Interviewer: The target is acylphosphatase from Paracoccus, with this sequence: MTASANVAHERFFIQGRVDSDKFPPWIERHARKLGVACHIDRQDRATLEAVLTGPVELLDAMEMACLLGPFQVWVDQIERRPLNSLPEQ

The starting nanobody, numbered sequentially along its chain, is: QVQLQESGGGLVQAGGSLRLSCAASGSSLSNYRVGWYRQAPGKQRELVAVILLGLTDYADSVKGRFTISRDNAKNTVYLQMDSLRPEDTAVYYCNARLVGTREPPYWGQGTQVTVSS

This is the structural model for those sequences.
């Protein structure tokens, strides 16, 4: 596997105190700067779920952006799940 | 364990500049979210700037005047403060939190910044 152009489709489960209305624009801004496609599916007090598509190295960068977050957000952990996997059944 | 030591505070006239340093020992800060907070007398402690790797964010009150940066070789995070105003007077603290864990953050002892008119 080379370092270039390995595109992945992943769901990020971002857990913590993540219900701030500043978090979705933060994620979307960083995705736009990196050229990563981003769609946020849901957000509640404890979890934000987003689908991200782009080179794996840039999805790694997106994970770091989410861990930083805007200052009103506290992220405990992020689970990344490939969307190319078979369903859990 | 991480120990944090702030330095670089002092008295400066309005419009002046200071650079604060947060030097770490015990572990590398490279996987830490590092923030500068400040607390003025009688006020709540507030976040000023934060850095994780190359990503940064700032409070609106300091955008364009303050710059947070990291030197991994020196295991040190800096806060460059330009165009200082009397309202920037506070004790400045650095804080480091290891990302991806539930460990509580580490705090420095603080360094006083006083901006006179």
């Amino acid at each position: 596997m080379t370092a270039s152009a390995n595109v992945a489709h992943e769901r990020f489960f971002i857990q913590g105190r993540v219900d701030s209305d500043k978090f979705p624009p933060w994620i979307e801004r960083h995705a736009r700067k990196l050229g990563v496609a981003c769609h946020i599916d849901r957000q509640d007090r404890a979890t934000l779920e987003a689908v991200l598509t782009g080179p794996v190295e840039l999805l790694d960068a997106m994970e770091m952006a989410c861990l930083l977050g805007p200052f009103q957000v506290w992220v405990d952990q992020i689970e990344r799940r490939p969307l190319n996997s078979l369903p859990e059944q | 364990q991480v120990q944090l030591q702030e330095s670089g505070g002092g008295l400066v006239q309005a419009g002046g500049s200071l650079r604060l340093s947060c030097a770490a020992s015990g572990s590398s800060l490279s996987n830490y979210r590092v923030g500068w907070y400040r607390q003025a007398p009688g006020k709540q402690r507030e976040l000023v700037a934060v850095i994780l790797l190359g990503l940064t964010d700032y409070a609106d009150s300091v955008k364009g005047r303050f710059t947070i940066s990291r030197d991994n070789a020196k295991n040190t995070v800096y806060l460059q403060m330009d165009s200082l105003r009397p309202e920037d007077t506070a004790v400045y603290y650095c804080n480091a939190r290891l990302v991806g864990t539930r460990e509580p953050p580490y705090w420095g002892q603080g360094t006083q910044v006083t901006v006179s008119s």

Every structure and outcome here is a computed prediction, with no measurement behind it.

The first candidate is p.Arg33Leu + p.Leu55Thr + p.Val99Tyr, in the binder's CDR1, CDR2 and CDR3 respectively. What happens?

Designer: The starting design has no reliable placement on the target, so the old contacts are unknown. The combination is predicted to impair binding and is dropped. Its placement is also uncertain, leaving no contacts to explain why.

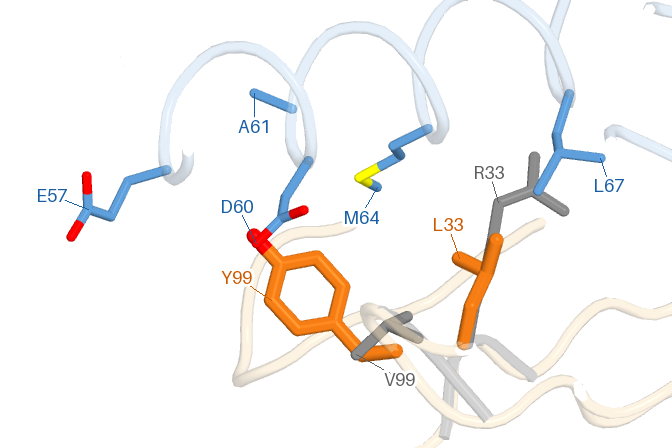
Binder substitutions p.Arg33Leu + p.Val99Tyr, with the old binder laid onto the new pose, old side chains in gray, new ones in orange, and target Glu57, Asp60, Ala61, Met64 and Leu67 in blue. Throughout, dashed lines are the polar contacts of just the one model drawn; the text counts only contacts that most of the models share.

Interviewer: What about p.Gly100Tyr in CDR3, where the glycine's contacts are likewise unknown?

Designer: This candidate is predicted to bind more tightly and becomes the best design so far. It settles into a defined position, with Tyr100 hydrogen-bonding to target Glu63 and resting against Leu67, Gln77 and Ile78. Tyrosine probably suits this mixed patch by offering both a ring to bury and a polar hydroxyl.

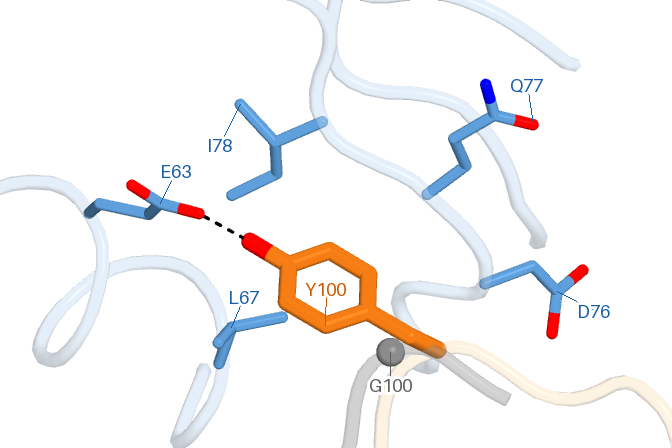
Binder p.Gly100Tyr with target Glu63, Leu67, Asp76, Gln77 and Ile78.

Interviewer: With Tyr100 in place, what does p.Gly54Asp do in CDR2?

Designer: Gly54 makes no lasting contact with the target, and predicted binding stays about the same. The aspartate finds no partner either, which may be why its charge matters little. Glycine stays.

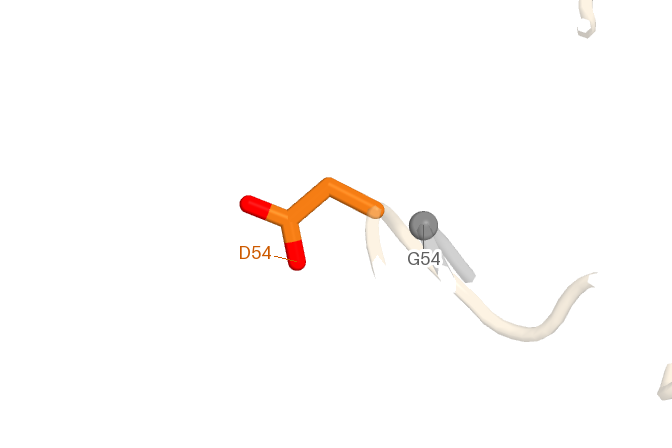
Binder p.Gly54Asp, with no target residue near enough to draw.

Interviewer: Binder Val99 in CDR3 only grazes target Leu67. How does p.Val99Ile fare?

Designer: It leaves predicted binding essentially unchanged and is not kept. The extra carbon lets isoleucine sit more fully against Leu67, but that gain is apparently too small to matter.

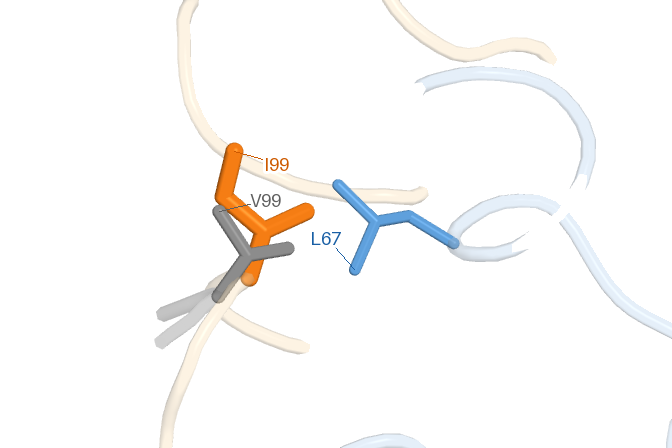
Binder p.Val99Ile beside target Leu67.

Interviewer: And p.Leu55Thr in CDR2?

Designer: Leu55 lies against the target's helical residues Met64, Ala65 and Leu68. The substitution is predicted to impair binding severely, so leucine stays. The binder can no longer be placed reliably, and a likely reason is that threonine is too short and polar to cover this hydrophobic surface.

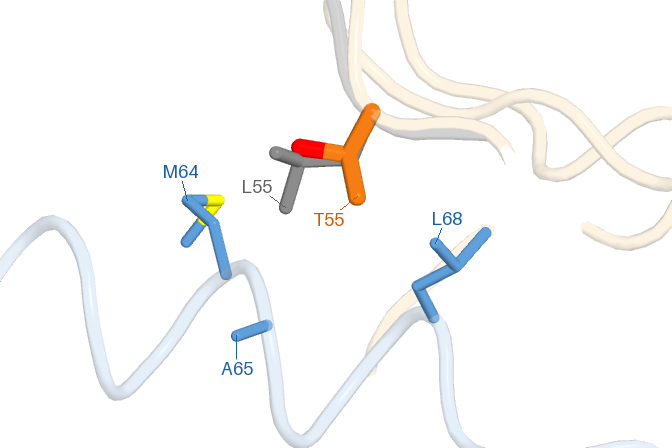
The p.Leu55Thr variant laid onto the earlier design's pose, with target Met64, Ala65 and Leu68.

Interviewer: What comes of p.Val50Ser + p.Thr56Tyr + p.Asn95Val?

Designer: In CDR2, Val50 rests on target Leu68 and Thr56 just brushes it, while Asn95 in CDR3 has no consistent target contact. Together the substitutions are predicted to destabilize the complex, and none is kept. No dependable arrangement emerges. Losing valine's nonpolar contact could contribute, but the effects cannot be separated.

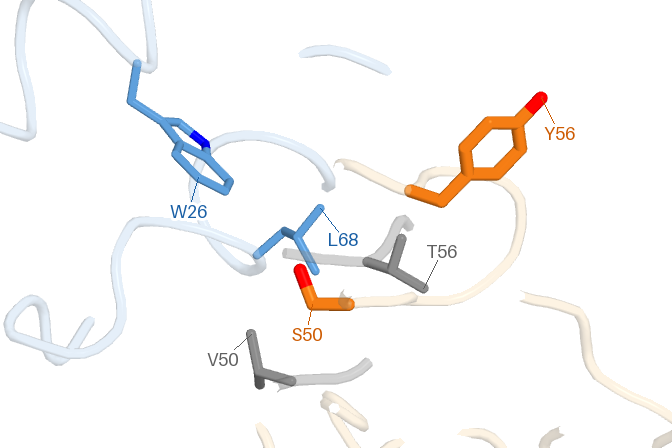
Binder p.Val50Ser + p.Thr56Tyr with target Trp26 and Leu68.

Interviewer: Suppose only that threonine at the edge of target Leu68 changes, with p.Thr56Ser?

Designer: Binding is predicted to be much the same, and Thr56 is retained. Serine touches Leu68 just as lightly, suggesting that threonine's methyl group adds little here.

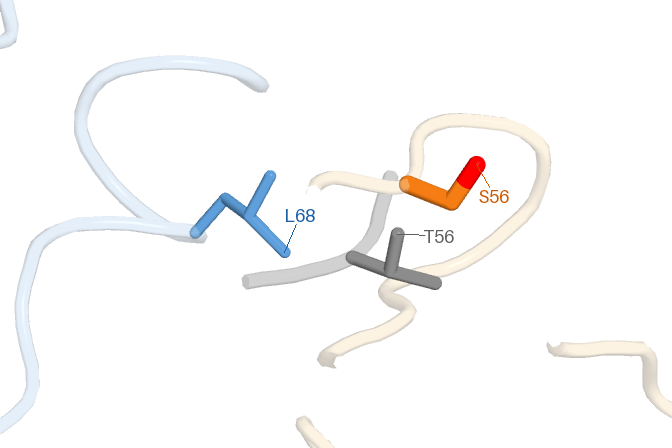
Binder p.Thr56Ser near target Leu68.

Interviewer: The next candidate is p.Leu55Phe + p.Asp57Asn + p.Thr101Ser. What does it change?

Designer: In CDR2, Leu55 covers target Met64, Ala65 and Leu68, and Asp57 leans on target Trp26. Thr101 in CDR3 skims target Asp76. The combination is predicted to improve binding, and all three enter the best design so far.

The binder shifts on the target. Phe55 contacts target His30, Ala61, Met64 and Ala65, Asn57 meets target Trp26 and Phe71, and Ser101 has no steady partner. Binder Val50 also gains target Phe71. Meanwhile, binder Arg33 loses its hydrogen bond to the backbone of target Leu68, and binder Arg102 leaves target Asp76. Broader packing by the ring, and a neutral amide beside aromatic residues, may outweigh those losses, though this candidate alone cannot assign the credit.

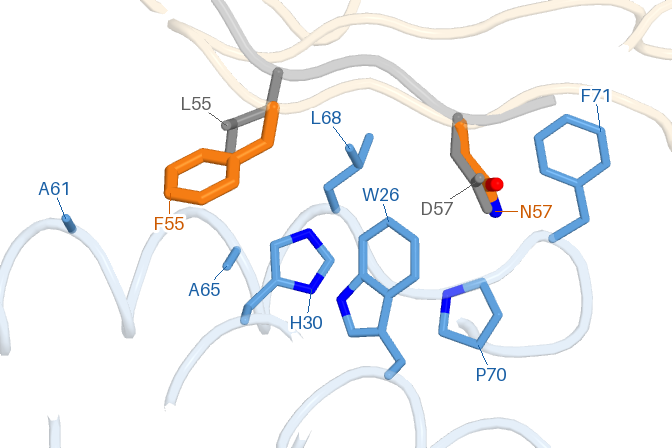
Binder p.Leu55Phe + p.Asp57Asn with target Trp26, His30, Ala61, Ala65, Leu68, Pro70 and Phe71.

Interviewer: From there, how does p.Asn57Val + p.Ala59Val + p.Tyr100His do?

Designer: Asn57 sits against target Trp26 and Phe71, and Ala59 in CDR2 just reaches Phe71. Tyr100 hydrogen-bonds to target Glu63 and lies on Leu67 and Gln77. This candidate is predicted to bind far more weakly and is set aside. Its position becomes uncertain. The shorter histidine may fail to reach Glu63, but either valine could also be responsible.

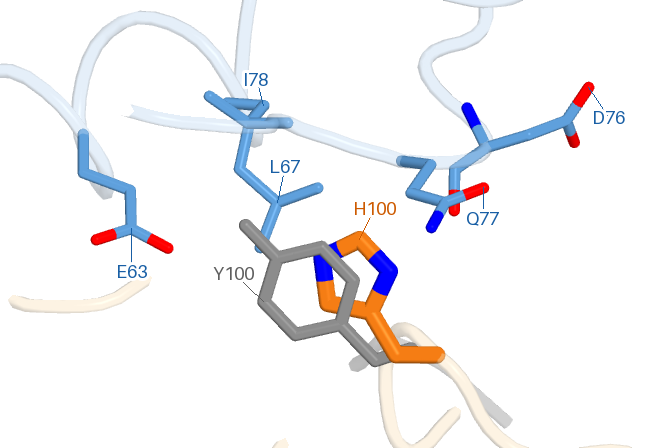
Binder p.Tyr100His, with the variant laid onto the earlier design's pose, beside target Glu63, Leu67, Asp76, Gln77 and Ile78.

Interviewer: Binder Ile51 in CDR2 has only a glancing contact with target Leu68. What about p.Ile51Trp?

Designer: It is predicted to impair binding, so isoleucine stays. Tryptophan makes the same marginal contact, so the interface does not explain the result. Its bulk might disturb the binder's own loop.

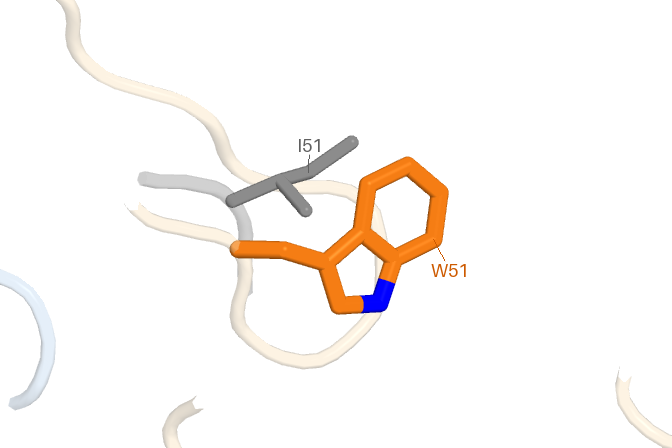
Binder p.Ile51Trp, with no target residue close enough to show.

Interviewer: And p.Leu53Gly, where the CDR2 leucine rests on target Met64?

Designer: The substitution is predicted to stabilize the complex and is carried into the best design so far. Gly53 has no persistent target contact, so new packing at this position is not the reason. Perhaps glycine's backbone freedom lets the loop seat its neighbors more comfortably.

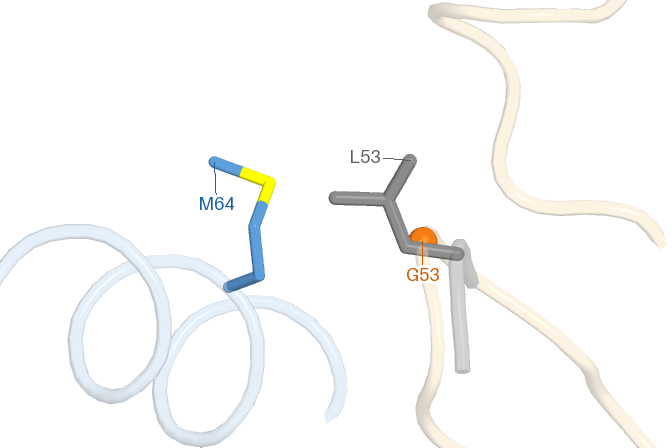
Binder p.Leu53Gly beside target Met64.

Interviewer: What happens with p.Arg33Tyr in CDR1?

Designer: At this stage Arg33 only brushes target Leu68 and Trp74. The candidate is predicted to bind much more weakly, and arginine is kept. The binder loses its defined placement, which such light contacts hardly explain. A rigid ring may fit poorly where a flexible chain did, or the positive charge may matter.

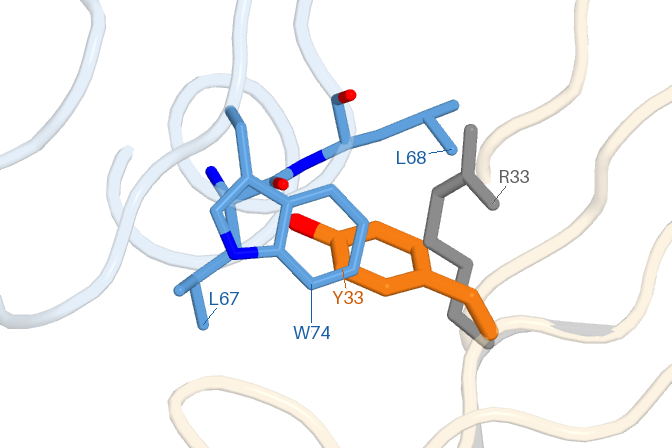
The p.Arg33Tyr variant laid onto the earlier design's pose, with target Leu67, Leu68 and Trp74.

Interviewer: How about p.Phe55His + p.Arg97Gly + p.Tyr100Leu?

Designer: Phe55 spans target His30, Ala61, Met64 and Ala65. In CDR3, Arg97 lies against target Trp74, and Tyr100 engages target Glu63, Leu67 and Gln77. Changing them together is predicted to destabilize the complex greatly, so all three stay as they were. No trustworthy placement remains. Histidine is more polar than phenylalanine, glycine has no side chain, and leucine lacks a hydroxyl, so any of them could contribute.

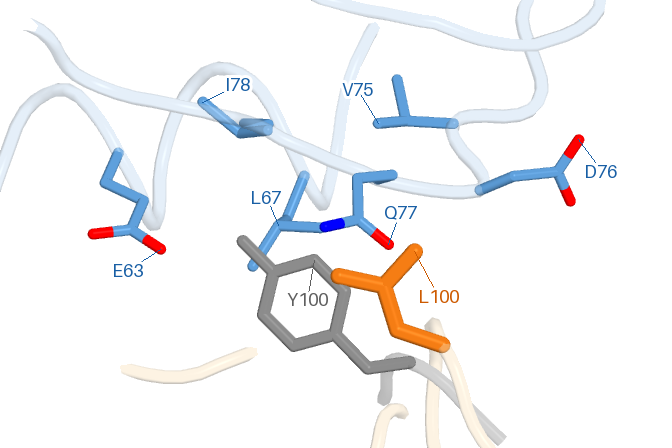
Binder p.Tyr100Leu, with the variant laid onto the earlier design's pose, beside target Glu63, Leu67, Val75, Asp76, Gln77 and Ile78.

Interviewer: What if p.Phe55Leu alone replaces the ring lying across target His30, Ala61, Met64 and Ala65?

Designer: Returning to leucine is predicted to impair binding, and Phe55 stays. Leucine holds on to Met64 and Ala65 but loses His30 and Ala61. This isolates one part of the earlier combination and suggests that phenylalanine's longer reach is useful in its own right.

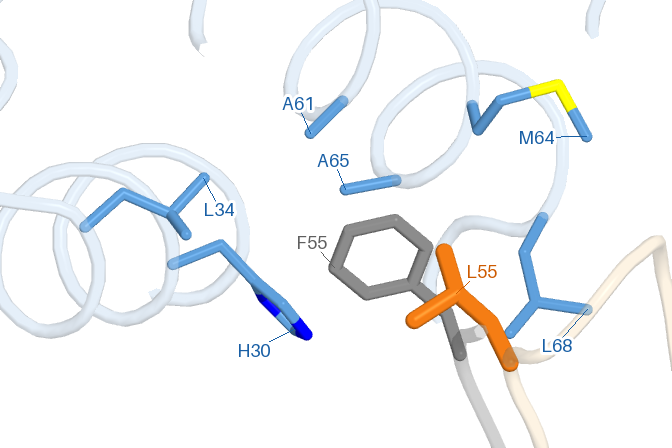
Binder p.Phe55Leu with target His30, Leu34, Ala61, Met64, Ala65 and Leu68.

Interviewer: Binder Ala59 sits at the fringe of target Phe71. What does p.Ala59Gln do?

Designer: No appreciable change in binding is predicted, and alanine remains. Glutamine also just skims Phe71, so its extra length probably extends into solvent.

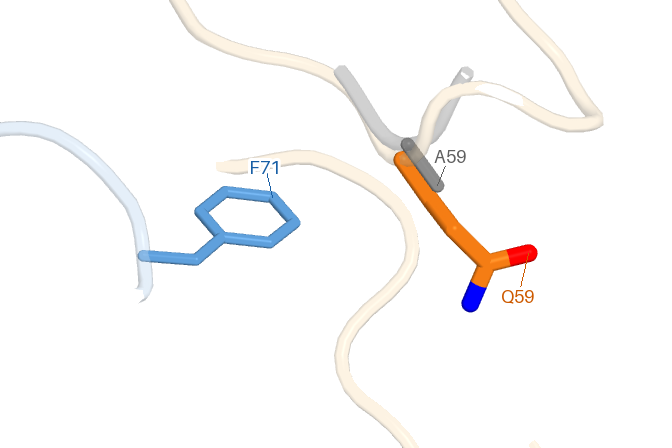
Binder p.Ala59Gln near target Phe71.

Interviewer: And p.Phe55Met, again at the contact with target His30, Ala61, Met64 and Ala65?

Designer: With methionine, the nanobody is predicted to bind more weakly, so phenylalanine is retained. Met55 reaches His30, Met64 and Ala65 but misses Ala61. A new salt bridge between binder Arg97 and target Asp76 apparently does not compensate. A broad, rigid ring probably fills this site better than a flexible chain does.

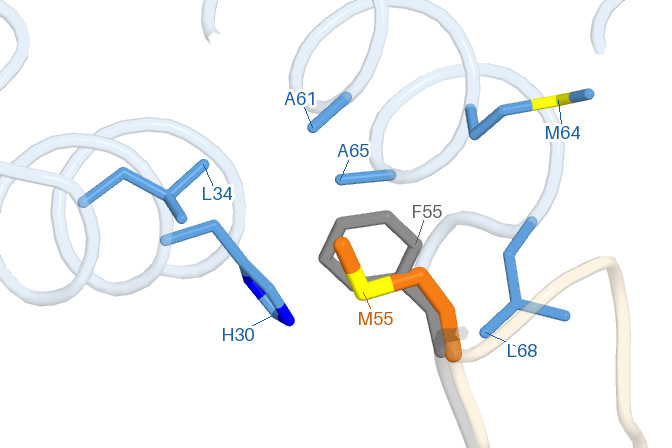
Binder p.Phe55Met with target His30, Leu34, Ala61, Met64, Ala65 and Leu68.

Interviewer: Which design is best overall?

Designer: The one carrying p.Leu53Gly + p.Leu55Phe + p.Asp57Asn + p.Gly100Tyr + p.Thr101Ser. It is predicted to bind far more tightly than the starting nanobody, with a confidently modelled interface. Its sequence is: QVQLQESGGGLVQAGGSLRLSCAASGSSLSNYRVGWYRQAPGKQRELVAVILGGFTNYADSVKGRFTISRDNAKNTVYLQMDSLRPEDTAVYYCNARLVYSREPPYWGQGTQVTVSS

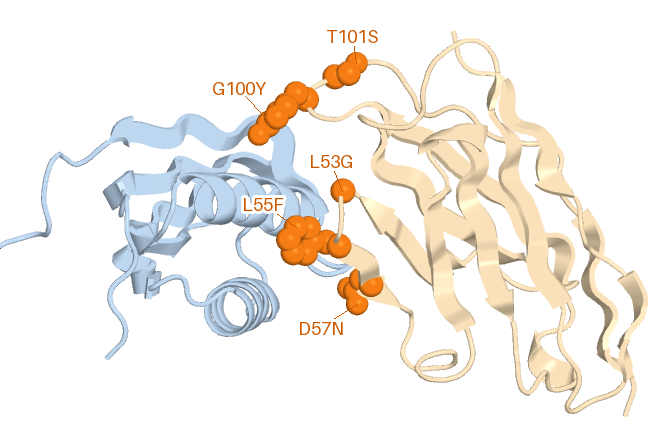
The whole final complex, with the target in pale blue, the binder in pale orange, and side chains that differ from the start as orange spheres.

Interviewer: So what does this target want from a binder?

Designer: The predictions favor nonpolar coverage of the target's helical surface around Met64, Leu67 and Leu68, with an aromatic residue from each of CDR2 and CDR3. At binder position 55 they favor phenylalanine, which reaches both target His30 and Ala61. At binder position 100 they favor tyrosine, which combines packing with a hydrogen bond to target Glu63.

Aliphatic binder residues add to the coverage: framework Leu47 on target Phe71, Val50 on target Leu68 and Phe71, and Leu52 on target Met64, Leu67 and Leu68. Binder Asn57 meets target Trp26 and Phe71, and binder Arg97 lies on target Trp74. None of these is changed alone, so their side-chain preferences are less certain. Glycine is favored over leucine at binder position 53, possibly for flexibility.

The predictions argue against a small polar residue at binder position 55, where even leucine and methionine fall short of the ring. They also disfavor tyrosine at 33 and tryptophan at 51, so adding aromatic bulk does not help everywhere. The single substitutions at the peripheral binder positions 54, 56, 59 and 99 leave predicted binding about where it was.